The target was a CopG-family ribbon-helix-helix protein from Geminocystaceae: MKKKLFTPIYDENKVRFNLSIDPRLKQKLEELKAKNDISISERVEALYRQHQKIIEGIEVPQSLFLRRKGQRGVGMYSENQQVRVTCGIHITPSAKKFLELSAKQKGTDCSKLIELALKQIYD

The starting binder was this nanobody, numbered sequentially along its chain: QVQLQESGGGLVQAGGSLRLSCAASEHKGVIYVTGWFRQAPGKEREFVAAILRNSGDTYYADSVKGRFTISRDNAKRTQYLQMSSLKPEDTAVYYCAAADPFAGVPEPRRWNYWGQGTQVTVSS

This is the structural model for those sequences.
Amino acid sequence: MKKKLFTPIYDENKVRFNLSIDPRLKQKLEELKAKNDISISERVEALYRQHQKIIEGIEVPQSLFLRRKGQRGVGMYSENQQVRVTCGIHITPSAKKFLELSAKQKGTDCSKLIELALKQIYD
Amino acid sequence: QVQLQESGGGLVQAGGSLRLSCAASEHKGVIYVTGWFRQAPGKEREFVAAILRNSGDTYYADSVKGRFTISRDNAKRTQYLQMSSLKPEDTAVYYCAAADPFAGVPEPRRWNYWGQGTQVTVSS
């Protein structure tokens, strides 16, 4: 018999959200899920529920245009293979809106913001 | 990586009091909840008390409510369990624990960080 200490107020139906992140982070999160039974969905929801200050404080690295000098095609172009994998997760509309607005305010996409935050907390 | 270290355990007579301490290593401010579990010989580890970092709200197992008080000192990164009116059935190894994220359930497997434990023995 499992007893709750308190009931989280998730008075919302969860919606699907496609998260595109570094495969190594995904593997780490799956290892944590196997160890503690806490899903990627739960960790992303917690960014809204428990870690808004971390989200607000995230500094997005300035990935300046490497080719601002206009030389593409023959010049050295450091194409780091930021290979990303897609995770289908389920989060509340409120969490999704918060993360999307936060990403817009920081000039990045939602998956990148989430990736940076999860790396800071769990990697 | 959060490291938790308990102290303050010992032998005490029934009706007595004891205060446990749990010090946490420096962390990135990501711990949402800290608390205590205990394990008596031959029994499963059970929830005792918890305190939330943000709100300071506290939660207690029914068996200790009114007798135990959890508190914290954020400056020292330390939490305390004040135990009063101790009974022989409170005899156990007491573990400091922390969780992030925390889903409001007292199941030990959903807590990410654990101390080594400190023995509390309550004599008749």

The site combined a helical face of the target (R43, A46, Q50, H51, I54 and Y122), an acidic edge around N36, D37, I38 and E42, and the N-terminal loop carrying L5 and F6. The nanobody's CDR3 made most of the contacts, with P101 against the helical face, F102 on the N-terminal loop, and R109 and R110 at the acidic edge. All structures here were computed, and every effect on binding reflects a calculated assessment of the interface rather than a measurement.

## Round 1

D100N+P101I+R109K made the nanobody far more likely to bind, by the model, and became the working design. N100 kept a hydrogen bond to the target's H51, now involving backbone, and added packing against I121 and Y122. I101 lay on I38, R43 and A46 as the proline had, though no longer on Y122, while K109 formed a new salt bridge with D37. Nearby, G104 lost its backbone bond to the target's L5. This round alone could not apportion the credit.

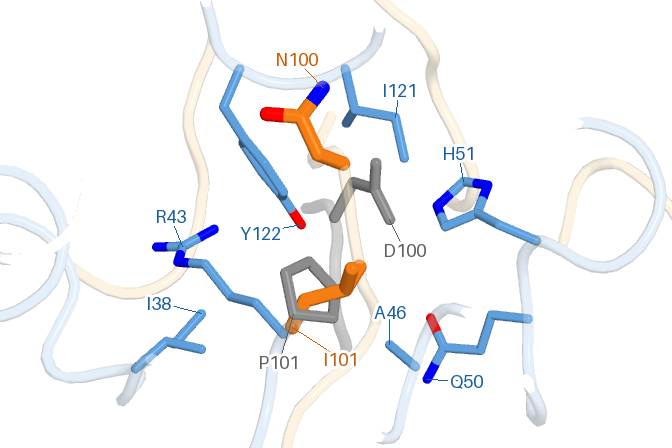
P101I and D100N near I38, R43, H51 and Y122, with old side chains gray, new ones orange and target residues blue. These views use one predicted model apiece and draw its polar contacts as dashes; the description keeps to bonds found in a majority of the models.

## Round 2

With F102H+P106V+K109R, predicted binding became less likely, and the working design stayed. All three CDR3 positions kept their contacts, and H102 even added a hydrogen bond to the backbone of the target's F6. The binder's V105 did lose its packing on K4. A more polar ring or the loss of a stiffening proline could have mattered, but neither was tested separately.

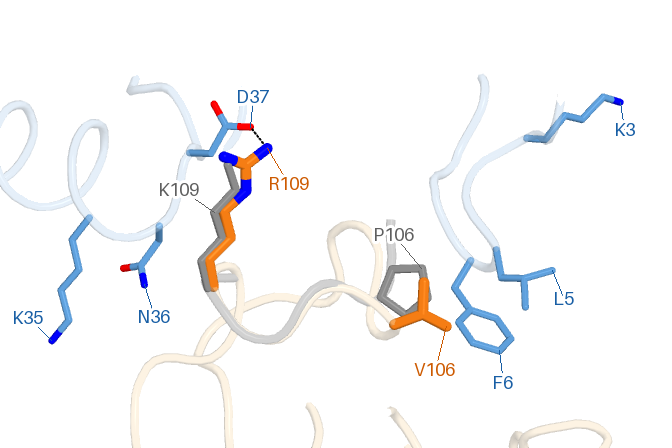
K109R and P106V with the target's L5, F6, N36 and D37.

## Round 3

Y32R+I101R+K109R left the nanobody far less likely to bind in the model and was dropped. No reliable pose emerged. CDR1's Y32 had rested on the target's Q50, and I101 on I38, R43 and A46. Putting a long cation beside R43 was one plausible cause.

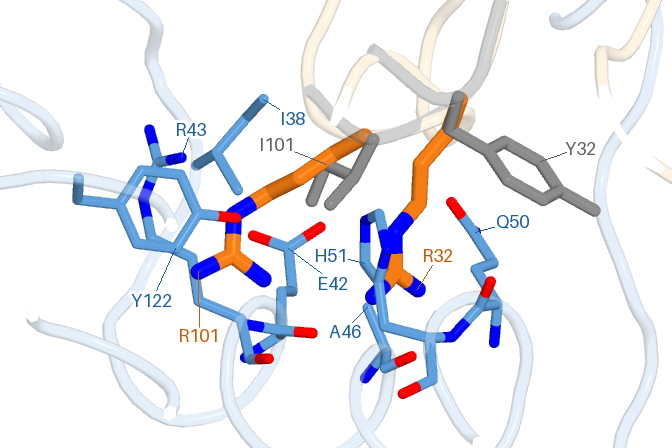
I101R and Y32R, laid onto the earlier pose, near the target's I38, R43 and Q50.

## Round 4

The model rated A103V more likely to bind, and it joined the working design. Both side chains packed on the target's I38, but valine's extra methyl groups probably covered that hydrophobic surface better. Elsewhere in CDR3, E107 no longer sat close to the like-charged D37, while R110 lost its salt bridge to E42 and N112 its hydrogen bond to N36. Those two polar contacts were apparently expendable.

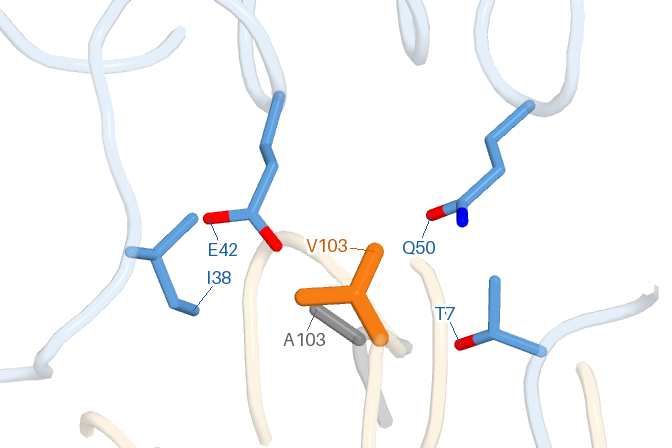
A103V beside the target's I38, E42 and Q50.

## Round 5

After G29T, binding was predicted to be far less likely, so the glycine stayed. This CDR1 residue had no persistent target contact, yet the variant could not be placed with confidence. Contacts did not explain this. The loop may need a backbone conformation that glycine allows and a β-branched residue resists.

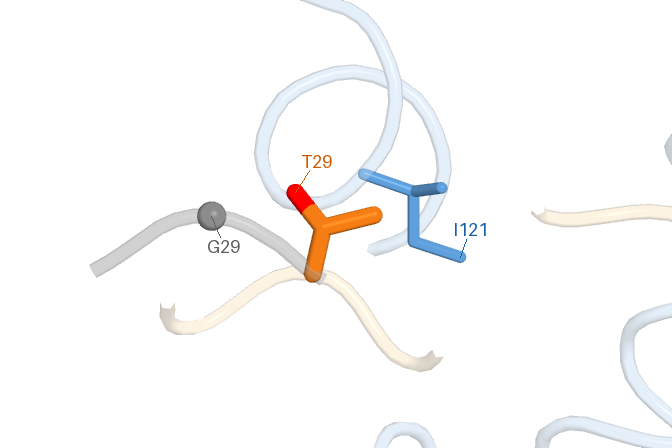
G29T near the target's I121.

## Round 6

N100D, a return to the starting residue, was less likely to bind by the model and was not kept. The aspartate retained the backbone bond to the target's H51 and gained a salt bridge with R43 and a hydrogen bond to Y122, but stopped packing on I121. The cost of stripping water from a carboxylate may have outweighed the new bonds, making a neutral amide the better fit.

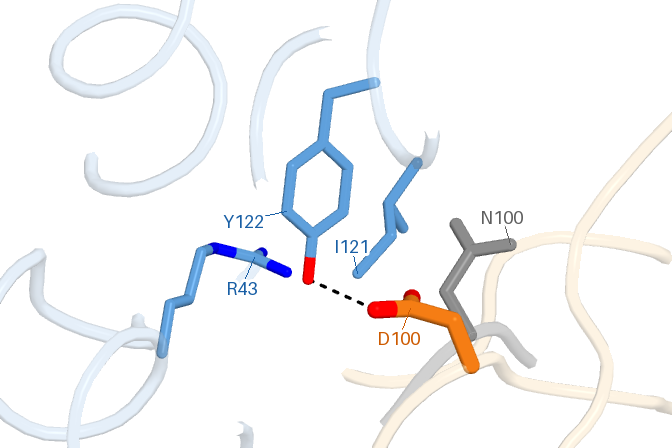
N100D with the target's R43, I121 and Y122.

## Round 7

I101V+G104R+K109H came out far less likely to bind in the model and was discarded. The pose was too uncertain to read. The substitutions shortened the side chain on the target's I38, R43 and A46, added bulk at a glycine whose backbone bonded to T7, and removed the lysine paired with D37. Any of them could have been responsible.

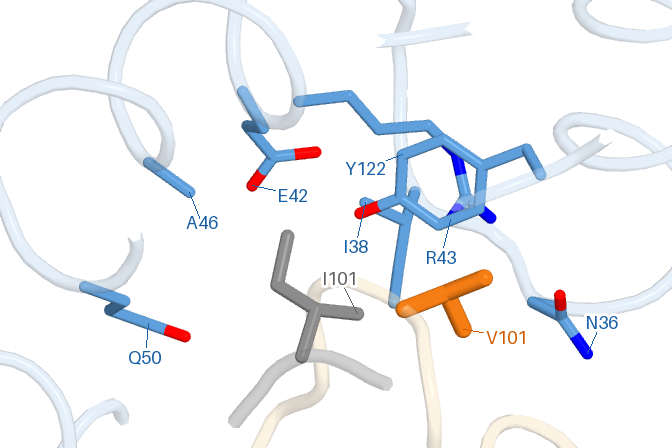
I101V, laid onto the earlier pose, among the target's I38, R43 and A46.

## Round 8

D57S left the predicted likelihood of binding essentially unchanged and was not adopted. Neither side chain at this CDR2 position made lasting contact with the target, which probably explains why removing the charge mattered so little.

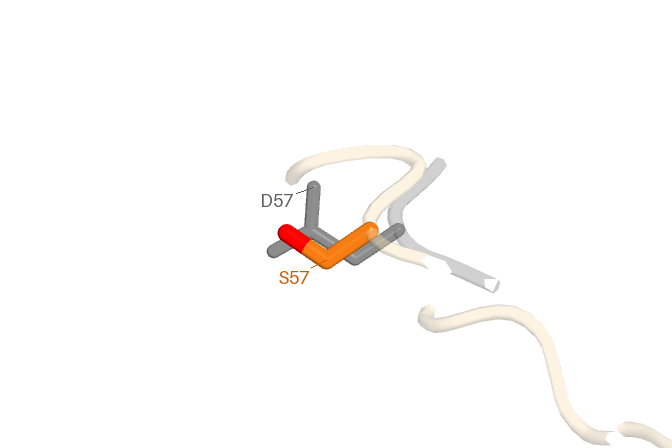
D57S, with no target residue close enough to draw.

## Round 9

The model judged K109Q+R110N+N112Y far less likely to bind, and the working design stood. Again there was no dependable pose. K109 and R110 had both formed salt bridges with the target's D37, and R110 had also packed on I38, whereas N112 only grazed N36. Losing both positive charges at the acidic edge was a reasonable suspect, though the bulky tyrosine could have contributed.

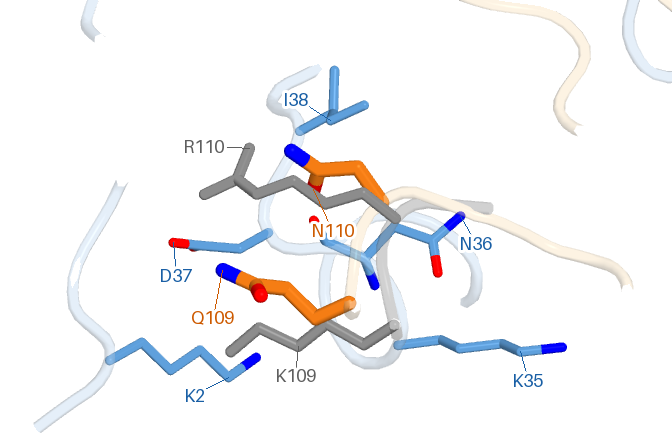
K109Q and R110N near the target's N36, D37 and I38.

## Round 10

K109Y was more likely to bind, by the model, and was carried forward. The tyrosine gave up the salt bridge with the target's D37, kept the backbone hydrogen bond to N36 and packed against that residue. R110 gained packing and a hydrogen bond at N36 too, and G104 gained a backbone-to-backbone bond with F6. The ring seemed to seat CDR3 better, and with R110 still paired to D37, a second cation was evidently unnecessary.

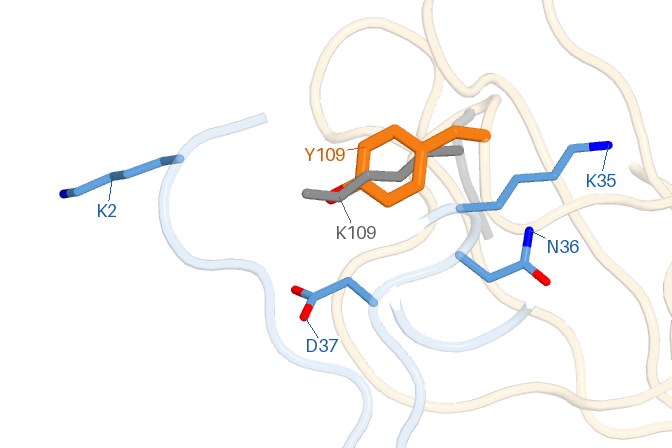
K109Y beside the target's K35, N36 and D37.

## Round 11

Substitution I101L made modelled binding less likely, so isoleucine remained. Leucine still packed on the target's I38 and R43 but exchanged A46 for Y122. Because the two residues are isomers of similar hydrophobicity, the difference pointed to shape, with branching close to the backbone apparently fitting this surface better.

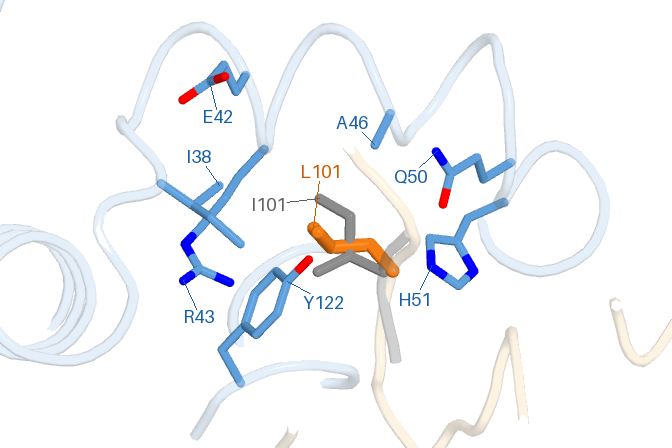
I101L among the target's I38, R43, A46 and Y122.

## Round 12

Y32F+D57S+Y109K was predicted to be less likely to bind and was set aside. F32 held the target's Q50 but lost the tyrosine's contact with H51, and S57 remained out of contact. K109 recovered the D37 salt bridge, while R110 lost its hold on N36. Since D57S had been neutral and Y109K undid round 10, the lysine probably accounted for some of the loss. The role of the missing Y32 hydroxyl stayed open.

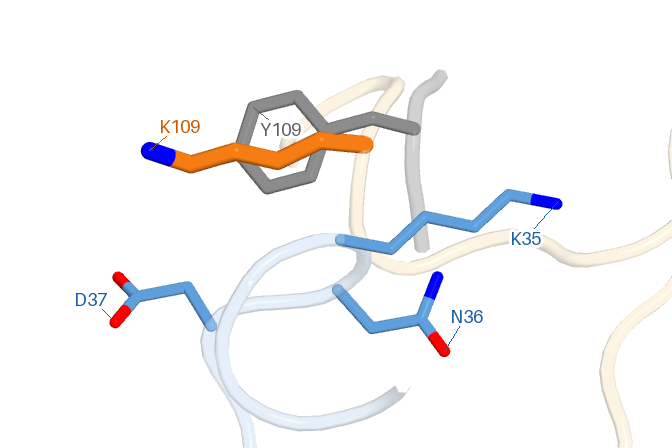
Y109K with the target's K35, N36 and D37.

## Round 13

Y109W proved far less likely to bind in the model, and the tyrosine was retained. Tryptophan made no stable target contact, forfeiting both the packing and the backbone bond at N36, and R110 lost its N36 contacts too. Aromaticity alone was therefore not enough; the larger indole probably could not sit where the phenol had.

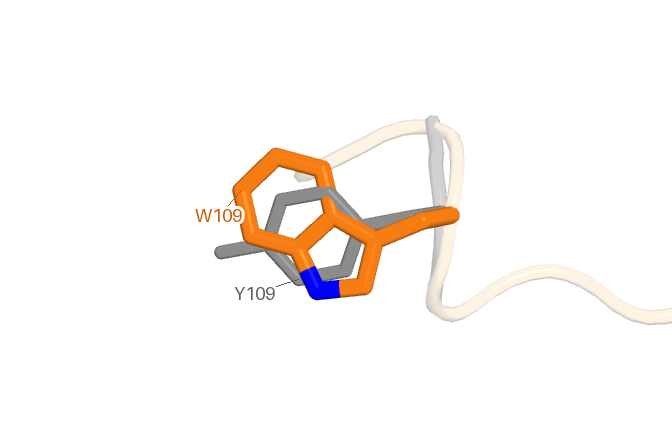
Y109W, with the old binder laid onto the new pose and no target residue close enough to draw.

## Round 14

For Y32L, the model found binding less likely, and the working design was unchanged. Leucine touched the same target residues, Q50 and H51, so contacts alone offered no explanation. Tyrosine's flat ring and hydroxyl may complement these polar side chains better than an aliphatic group does.

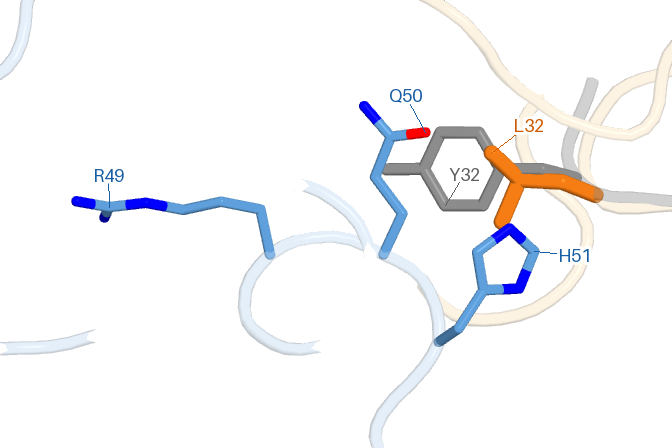
Y32L near the target's R49, Q50 and H51.

## Round 15

I101M made the nanobody far less likely to bind, by the model, and was not taken up. Methionine reached the target's I38, R43 and A46 just as isoleucine had. However, N100 lost its packing on I121 and R110 its packing on N36, while P106 gained contact with L5. As with leucine, losing the β-branch may have loosened the fit, here with effects along CDR3.

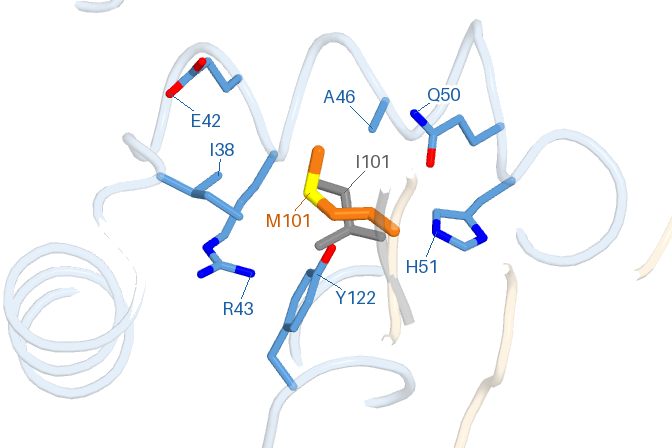
I101M among the target's I38, R43 and A46.

## The final design

The best design came from round 10 and differed from the start by D100N+P101I+A103V+R109Y. It had a confidently predicted interface and was far more likely to bind, by the model, than the starting nanobody.

Its sequence was: QVQLQESGGGLVQAGGSLRLSCAASEHKGVIYVTGWFRQAPGKEREFVAAILRNSGDTYYADSVKGRFTISRDNAKRTQYLQMSSLKPEDTAVYYCAAANIFVGVPEPYRWNYWGQGTQVTVSS

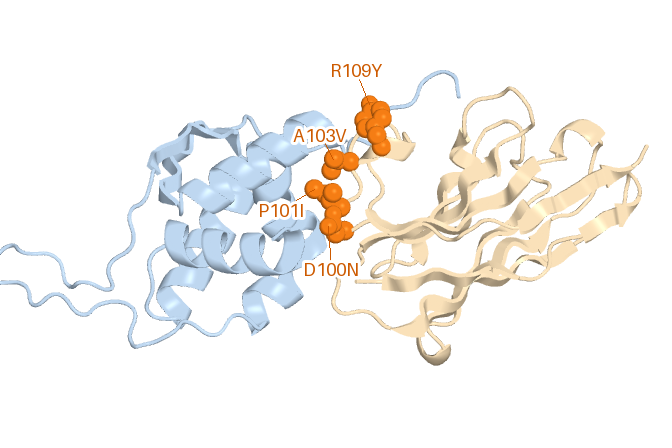
The final complex, with the target pale blue, the binder pale orange and side chains that differ from the start as orange spheres.

The predictions favored a compact, hydrophobic CDR3 center, with isoleucine at 101 on the target's I38, R43 and A46, and valine at 103 on I38. Beside these, neutral N100 suited H51, I121 and Y122, and CDR1's Y32 suited Q50 and H51. F102 and G104 held the target's F6, though neither was varied alone. At the acidic edge, the preferred arrangement was a tyrosine at 109 against N36, with R110 supplying the charge for D37.

The model disfavored leucine and especially methionine at 101, aspartate at 100, leucine at 32, tryptophan at 109 and threonine in place of G29. At both 100 and 109, it preferred a well-packed neutral side chain to one offering an extra salt bridge.